The target is a bacterial VOC domain-containing protein, and the binder is an antibody Fv.

Target sequence: MTPHLRIARPVTNLAQSKEMYCLGLGLKELGEFSEHDGFSGVMLGLEDASWHLEFTVCHRHPVEPAATADDLLVLYYPDKNQWQKTCQQMLDAGFLTINSFNPYWDVAGRTFIDNDGYRIVLQNRAWPPA

Starting Fv: VH: EVQLVQSGAEVKKPGSSVKVSCKASGGTSKPYRVSWVRQAPGQGLEWMGVILTFIGVANYAQKFQGRVTITADESTSTAYMELSSLRSEDTAVYYCARREGTYPGYDSWGQGTLVTVSS VL: NFMLTQPHSVSESPGKTVTISCTRSSGGDELVNVQWYQQRPGSAPTTVIYEDDKRPSGVPDRFSGSIDSSSNSASLTISGLKTEDEADYYCQSYDLDAKEEVFGGGTKLTVL

The predicted pose of the binder on its target:
């Protein structure tokens, strides 16, 4: 049995994060909610993936994003052409590239940071490794 | 519509530093990405670096690494670029430019700041 | 580091079509996601093409962009030239390895 993965993250601006991740990673809105027990959120993913992201805002007690430099979301793109095009989409969506905290991720990948300091690695490798 | 207003022209001696400001006003959202681009007289555009203003993370062109510092003050909606160890070849118009959301490219440019480095 | 090479100048008559090239130096990845900027004398640049071939609001459809993968180049095409199109034009891409924006050297367009 393979569970479905949700990665939940507080953000400072739901609409901005939705736009960045939809345009950068090609994610789609799977659902949203507004002011449900003081929270609003959006779920972003791909219809056939076993994972998705959830971004939330707590209206009464805003949570400051606090990911460390080594907290990563890593996506593997074995096809170099798709990897290159996705990297350009991330830049066009407003992500900034940065040196990876662990230089391993700079060998075959690129690290992107969003407006809240969350880091995404696009790795030009297959998983599992050959 | 966001407008970027830069600090005034400066004349500097070689070996000194200059700090140029870029204040954003108008529009409904804060700039989250501010780049600095310079243009020497009769020359093309040269990228210097960028800052994500909310989190203060900056990247610099290798050519300026160690001489340039880009910062932002969210409370005043102002970005700054400081260039140290000035030389005569640093004489240029310095532009700030903003990109918000997903595009077009740069959606606002400052008016430019002339920095003249002469002895 | 890669470089973006543009012709130094181009000229053409009003009503005609001009194409400005932007070629990435060899030894790198495919050229994608190119922006084009227009800069009139004494003014800051403005964007006329983004993401290879898209126009910002307010840019006339006589401006078009394209990518040619076989030559690793981009092109800005301006049809129906008007005298107000006389300006410097810069292409721009991003160097993922160096983590830098890269501008082409610029092309002076003269409308005769």
């Amino acid at each position: 049995m393979t569970p479905h993965l949700r990665i939940a993250r507080p953000v400072t601006n739901l609409a901005q994060s939705k736009e960045m991740y939809c345009l950068g990673l090609g994610l789609k809105e799977l659902g949203e909610f507004s002011e449900h027990d003081g929270f609003s959120g959006v779920m972003l993913g791909l219809e056939d993936a076993s994972w998705h992201l959830e971004f939330t805002v707590c209206h009464r007690h805003p949570v400051e994003p606090a990911a460390t430099a080594d907290d990563l979301l890593v996506l593997y793109y074995p096809d170099k052409n798709q990897w290159q095009k996705t990297c350009q989409q991330m830049l066009d969506a407003g992500f900034l590239t940065i040196n990876s905290f662990n230089p391993y991720w700079d060998v075959a990948g690129r690290t992107f940071i969003d407006n809240d300091g969350y880091r995404i690695v696009l790795q030009n490798r297959a998983w599992p490794p050959a | 519509e966001v407008q970027l207003v830069q600090s005034g022209a400066e004349v500097k001696k070689p070996g000194s530093s200059v700090k140029v400001s870029c204040k954003a006003s108008g529009g409904t959202s804060k700039p989250y990405r501010v780049s600095w681009v310079r243009q020497a007289p009769g020359q093309g555009l040269e990228w210097m670096g960028v800052i994500l203003t909310f989190i203060g993370v900056a990247n610099y062109a290798q050519k300026f690494q160690g001489r340039v510092t880009i910062t932002a003050d969210e409370s005043t909606s102002t970005a700054y670029m400081e260039l140290s160890s000035l030389r005569s070849e640093d004489t240029a118009v310095y532009y700030c430019a903003r990109r918000e959301g997903t595009y077009p490219g740069y959606d606002s440019w400052g008016q430019g700041t002339l920095v003249t480095v002469s002895s | 580091n890669f470089m973006l090479t543009q012709p130094h100048s181009v000229s053409e008559s009003p009503g005609k079509t001009v194409t400005i090239s932007c070629t990435r130096s060899s030894g790198g990845d495919e050229l994608v996601n190119v922006q084009w900027y227009q800069q009139r004398p004494g003014s800051a640049p403005t964007t006329v093409i983004y993401e290879d071939d898209k126009r910002p609001s307010g840019v006339p459809d006589r401006f078009s962009g394209s990518i040619d993968s076989s030559s690793n180049s981009a092109s800005l095409t301006i049809s129906g030239l008007k005298t107000e199109d006389e300006a410097d034009y810069y292409c721009q891409s991003y160097d993922l390895d160096a983590k830098e924006e890269v501008f082409g050297g610029g092309t002076k367009l003269t409308v005769l």

The site spans target helices bearing E19, Q88 and D92, a strand bearing R110 and I113, and loops around L96 and N115. Binder residues are marked HC (heavy chain) or LC (light chain), unmarked residues are the target's, and numbering is sequential along each chain. Every structure and binding outcome here is computed rather than measured.

## Design 1: CDR-L3

Problem: LC L96 rests against C87 and makes a backbone hydrogen bond to R110. Does LC L96E disrupt association with the target?

Solution: Yes, predicted association suffers, and the starting Fv remains the parent, the best design so far. No reliable pose emerges, so contacts cannot explain why.

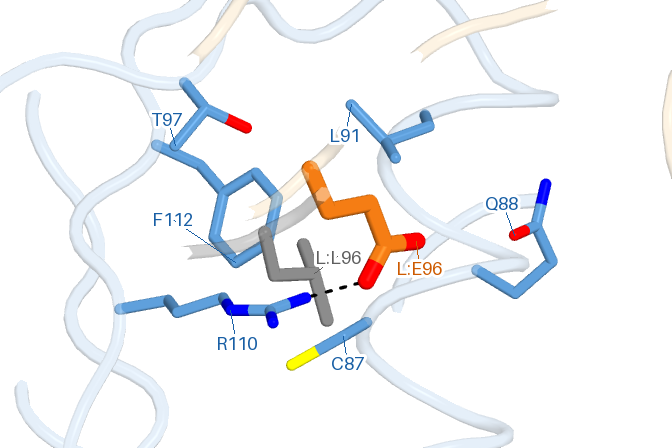
LC L96E near C87 and R110, with the old side chain gray, the new one orange and target residues blue. These views use one predicted model apiece and draw its polar contacts as dashes; the discussion ignores those that don't recur across predictions.

## Design 2: CDR-L3

Problem: LC Y94 touches L91 and hydrogen-bonds to T97, while LC L96 meets C87 and R110. What would you anticipate from LC Y94R+L96N?

Solution: A predicted decline, so the parent stays. The pose is uncertain, but two polar replacements may suit the nonpolar C87 and L91 poorly.

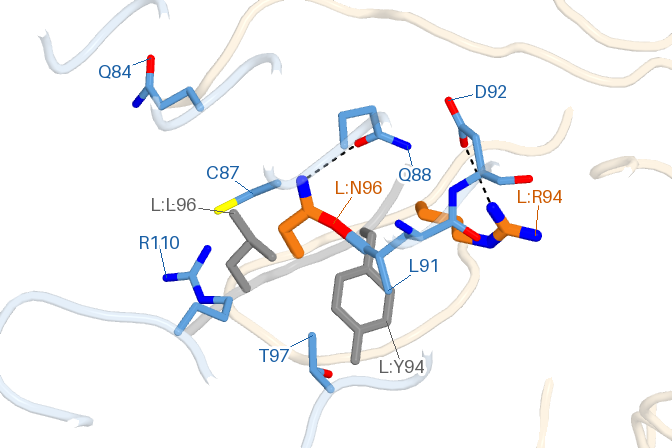
LC Y94R+L96N near C87, L91, T97 and R110.

## Design 3: CDR-L1

Problem: LC V32 lies against Q88, and LC N33 against Q88 and D92. Could LC V32A+N33T boost binding?

Solution: Yes, predicted binding rises, and this becomes the parent. Alanine only grazes Q88, but threonine hydrogen-bonds to Q88 and D92. Its hydroxyl plausibly suits this polar helix face, though neither mutation is tested alone.

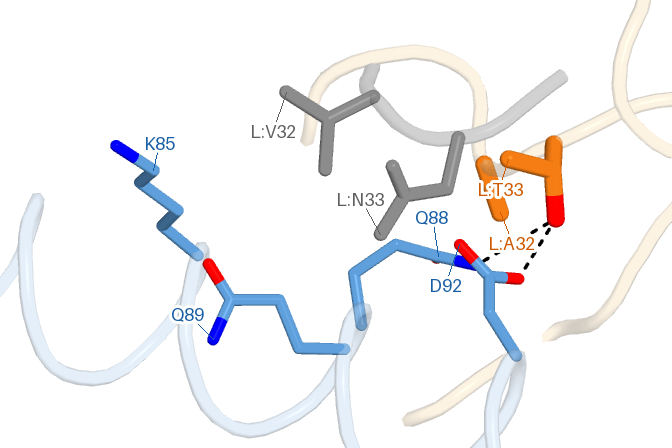
LC V32A+N33T beside Q88 and D92.

## Design 4: CDR-L1 and CDR-L3

Problem: LC D29 hydrogen-bonds to Q84, and LC Y94 to T97 while touching L91. Does LC D29L+Y94M disrupt association?

Solution: Yes, modelled association weakens, and the parent stays. Leucine finds no stable partner, and methionine keeps only L91. Losing both hydrogen bonds, plus that between LC T33 and Q88, probably outweighs new packing elsewhere.

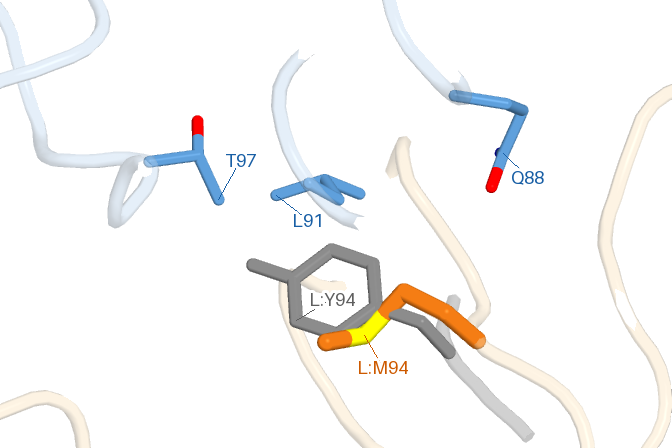
LC Y94M near Q88, L91 and T97.

## Design 5: CDR-H2

Problem: HC L52 only brushes L96, D114 and N115. If you tried HC L52M, what would you expect?

Solution: A predicted improvement, giving a new parent. Methionine settles against L96, and LC A32 now packs against Q88. The longer, flexible side chain probably reaches a nonpolar surface that branched leucine fits less well.

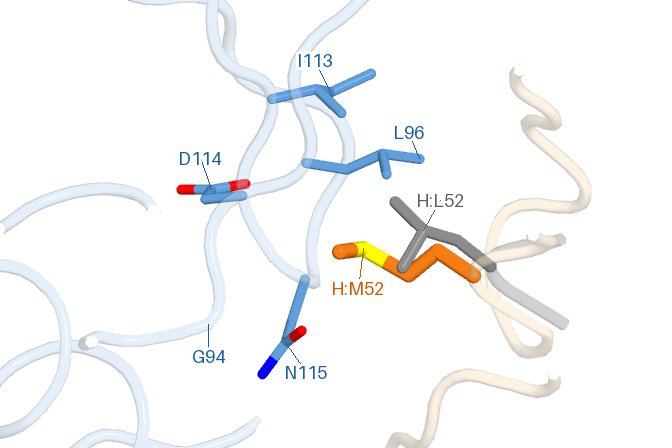
HC L52M near L96, D114 and N115.

## Design 6: CDR-H1 and CDR-H2

Problem: HC R33 lies against G94, and HC M52 against L96. Could HC R33L+M52L boost binding?

Solution: No, predicted binding stays level, and the parent is kept. Both leucines make only glancing contacts, while LC D29 gains a salt bridge to K80. HC R33L may offset giving up the methionine, but the contacts do not settle this.

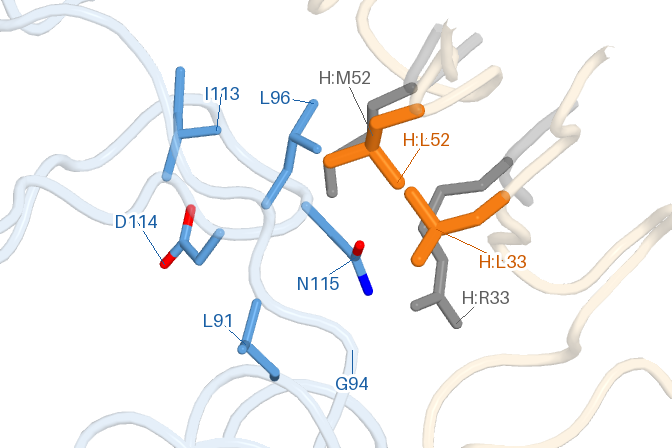
HC R33L+M52L near G94, L96 and N115.

## Design 7: CDR-H2

Problem: HC M52 makes nonpolar contact with L96. Does HC M52H disrupt association?

Solution: Yes, predicted association falls sharply, so methionine stays. Histidine leaves L96 and hydrogen-bonds to N115, and LC A32 loses its packing against Q88. A polar bond appears a poor substitute for covering L96.

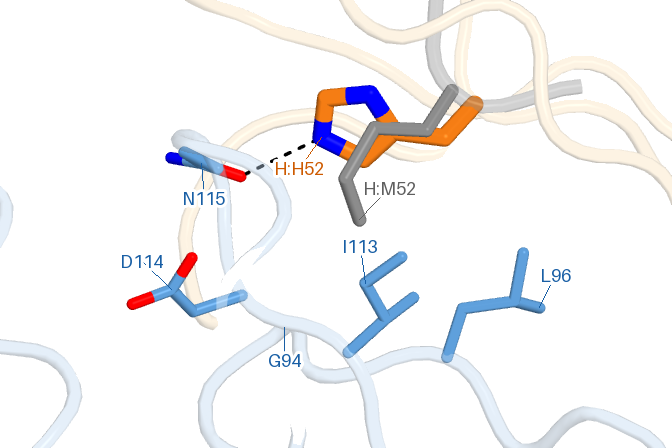
HC M52H near L96 and N115.

## Design 8: CDR-H1

Problem: HC K30 just skims Q16. What would you anticipate from HC K30V?

Solution: Essentially no predicted change, and the parent stays. Valine makes no lasting contact, suggesting that this position contributes little.

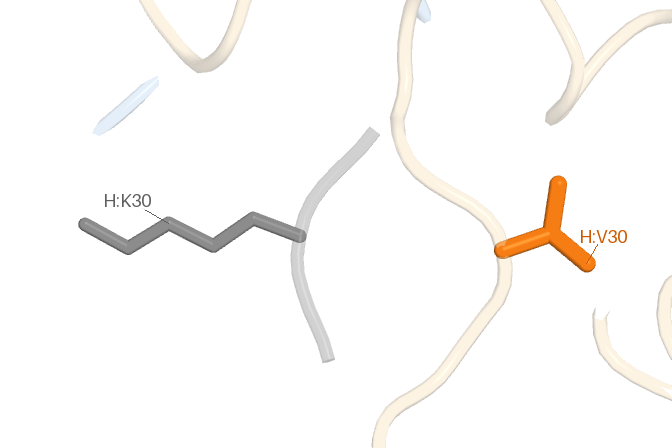
HC K30V with the old binder laid onto the new pose and no target residue close enough to draw.

## Design 9: CDR-H1 and CDR-L1

Problem: HC R33 contacts G94, and LC D29 hydrogen-bonds to Q84. Could HC R33K + LC D29G strengthen binding?

Solution: No, computed binding holds steady, and the parent is kept. Lysine preserves the G94 contact and the charge, while glycine scarcely reaches Q84. That hydrogen bond seems dispensable, which casts suspicion on LC Y94M in design 4.

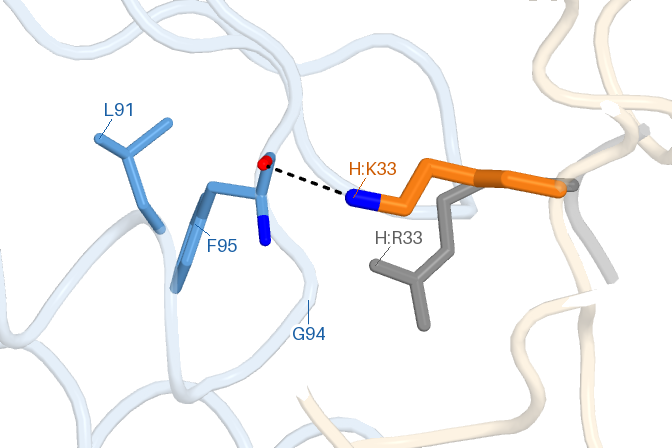
HC R33K near L91, G94 and F95.

## Design 10: CDR-H3 and CDR-L3

Problem: HC T102 hydrogen-bonds to E19 and nestles among M20, L23 and A93. LC Y94 touches L91 and bonds to T97. Does HC T102N + LC Y94W disrupt association?

Solution: Yes, association is predicted to weaken, and the parent stays. Asparagine keeps the E19 bond but loses packing against E19 and M20. Tryptophan retains L91 but, lacking tyrosine's hydroxyl, drops the T97 bond. Either loss could matter.

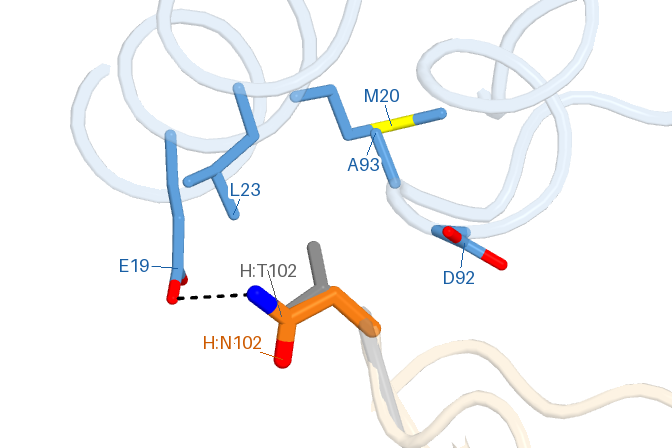
HC T102N near E19, M20, L23 and A93.

## Design 11: CDR-H1 and CDR-H3

Problem: HC R33 rests on G94, which HC G101 hardly reaches. What would you expect from HC R33L+G101L?

Solution: A large predicted improvement, and both mutations carry forward. HC L33 only grazes G94, but HC L101 packs against Q16, M20 and G94 and forms a backbone-to-backbone hydrogen bond with G94. Filling space that glycine left empty is a likely reason, though the gain belongs to the pair.

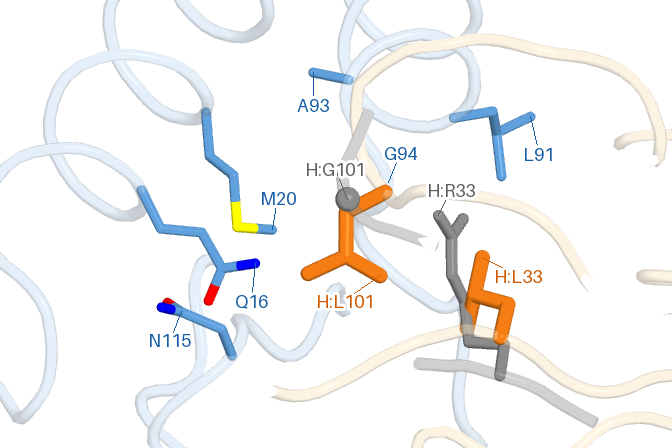
HC R33L+G101L near Q16, M20 and G94.

## Design 12: CDR-H3 and CDR-L3

Problem: HC P104 sits against D92, and LC Y94 engages L91 and T97. Could HC P104L + LC Y94G boost binding?

Solution: No, modelled binding drops, and the parent stays. Leucine still meets D92, but glycine holds neither of tyrosine's contacts, and HC R99 loses its hydrogen bond to the L91 backbone. Removing the aromatic ring or proline's rigidity may loosen this region.

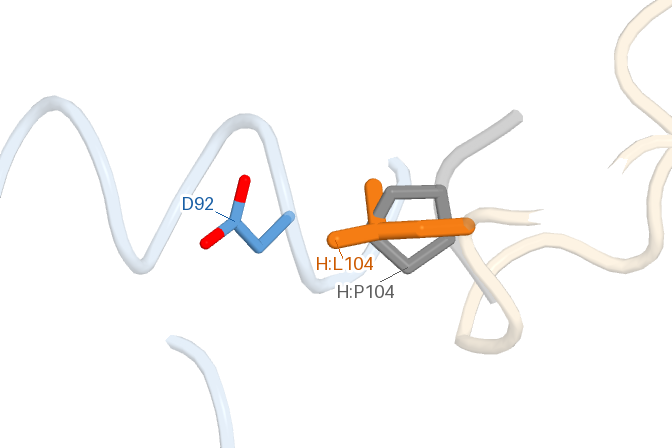
HC P104L beside D92.

## Design 13: CDR-H3 and CDR-L1

Problem: HC T102 hydrogen-bonds to E19, and LC T33 to Q88 and D92. Does HC T102F + LC T33Q disrupt association?

Solution: Yes, predicted association declines, so both threonines stay. Phenylalanine covers the same patch but cannot bond to E19. Glutamine keeps both bonds but loses packing against D92. The added bulk may also displace neighbours, since HC L101 loses Q16 and HC P104 loses D92.

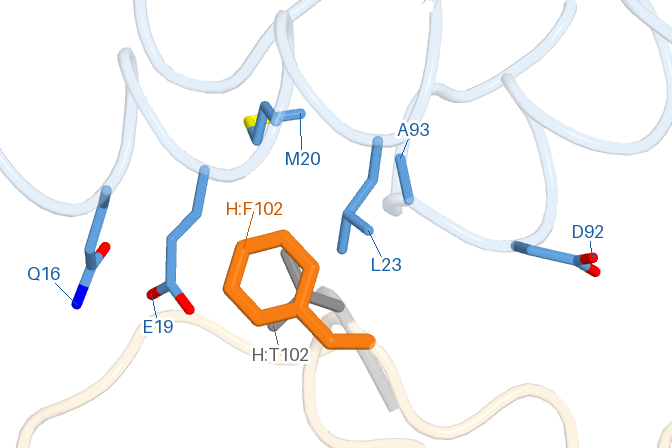
HC T102F near E19, M20, L23 and A93.

## Design 14: CDR-H2

Problem: HC I55 covers I113, D116 and G117, and HC V57 also meets I113. What would you anticipate from HC I55L+V57N?

Solution: A steep predicted decline, so the parent is kept. The Fv adopts a different pose, with leucine against E19 and A93 and asparagine lacking a stable partner. Nonpolar packing around I113 probably helps set the binder's orientation.

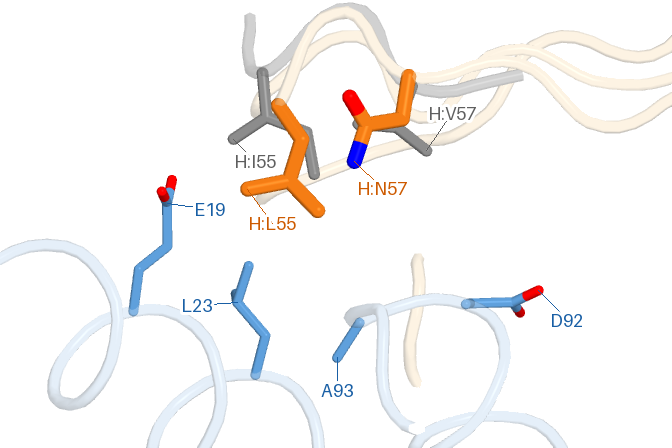
HC I55L+V57N near E19 and A93, with the old binder laid onto the new pose.

## Design 15: CDR-L3

Problem: LC L96 contacts W83, C87 and R110, and LC K99 hydrogen-bonds to N99. Could LC L96E+K99Y raise affinity?

Solution: No, predicted affinity is about level, and the parent stays. Glutamate keeps the backbone bond to R110 and trades packing for a salt bridge with it. Tyrosine leans on T97, which loses its bond to LC Y94. Gains and losses may cancel. LC L96E alone fares worse in design 1, so the second mutation or the changed parent may cushion it.

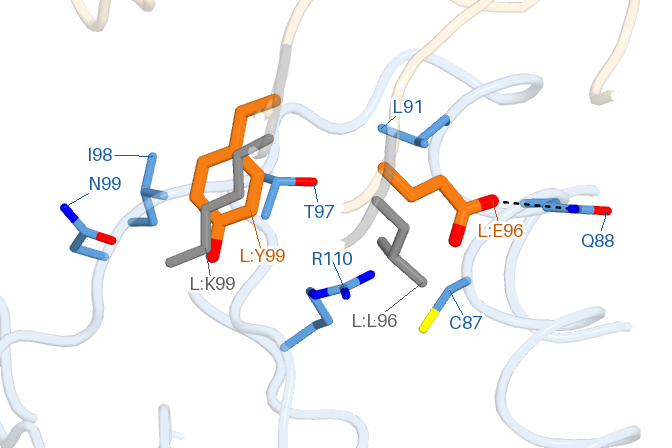
LC L96E+K99Y near C87, T97, N99 and R110.

## Design 16: CDR-L1

Problem: LC A32 packs against Q88. Does LC A32S disrupt association?

Solution: No, modelled association is essentially unaffected, and the parent is kept. Serine only brushes Q88, while HC L33 and HC V50 gain contact with L96. Either small side chain seems tolerated.

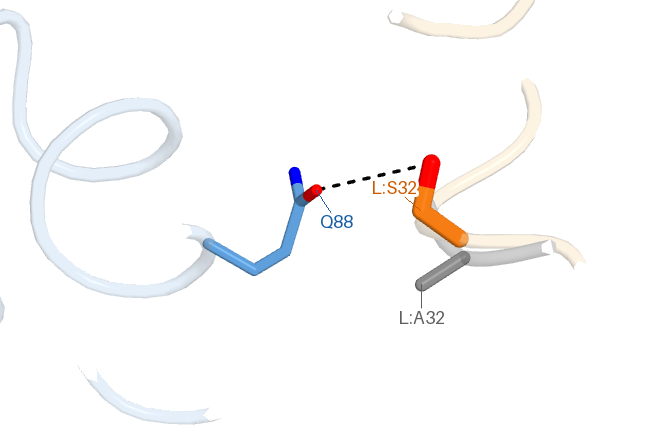
LC A32S beside Q88.

## What the target favors

Design 11 is best overall, with far better predicted binding than the start. It carries HC R33L+L52M+G101L and LC V32A+N33T.

Final Fv: VH: EVQLVQSGAEVKKPGSSVKVSCKASGGTSKPYLVSWVRQAPGQGLEWMGVIMTFIGVANYAQKFQGRVTITADESTSTAYMELSSLRSEDTAVYYCARRELTYPGYDSWGQGTLVTVSS VL: NFMLTQPHSVSESPGKTVTISCTRSSGGDELATVQWYQQRPGSAPTTVIYEDDKRPSGVPDRFSGSIDSSSNSASLTISGLKTEDEADYYCQSYDLDAKEEVFGGGTKLTVL

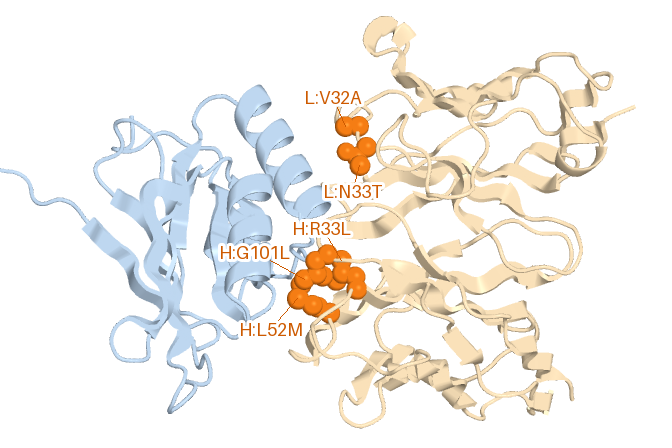
The final complex, with the target pale blue, the binder pale orange and side chains that differ from the start as orange spheres.

In the heavy chain, the predictions favor nonpolar packing: HC M52 on L96, HC I55 and HC V57 on I113, and HC L101 against Q16, M20 and G94. Compact hydrogen-bonding side chains suit the polar helix residues, with HC T102 at E19 and LC T33 at Q88 and D92. LC Y94 supplies both a ring for L91 and a hydroxyl for T97, while LC L96 and the acidic LC D97 engage R110.

HC positions 30 and 33 and LC positions 29 and 32 appear more forgiving. The predictions disfavor histidine at HC 52 and show no benefit from polar residues at LC 96. From paired mutations only, they also argue against replacing LC Y94, enlarging the two threonines or disturbing the packing on I113.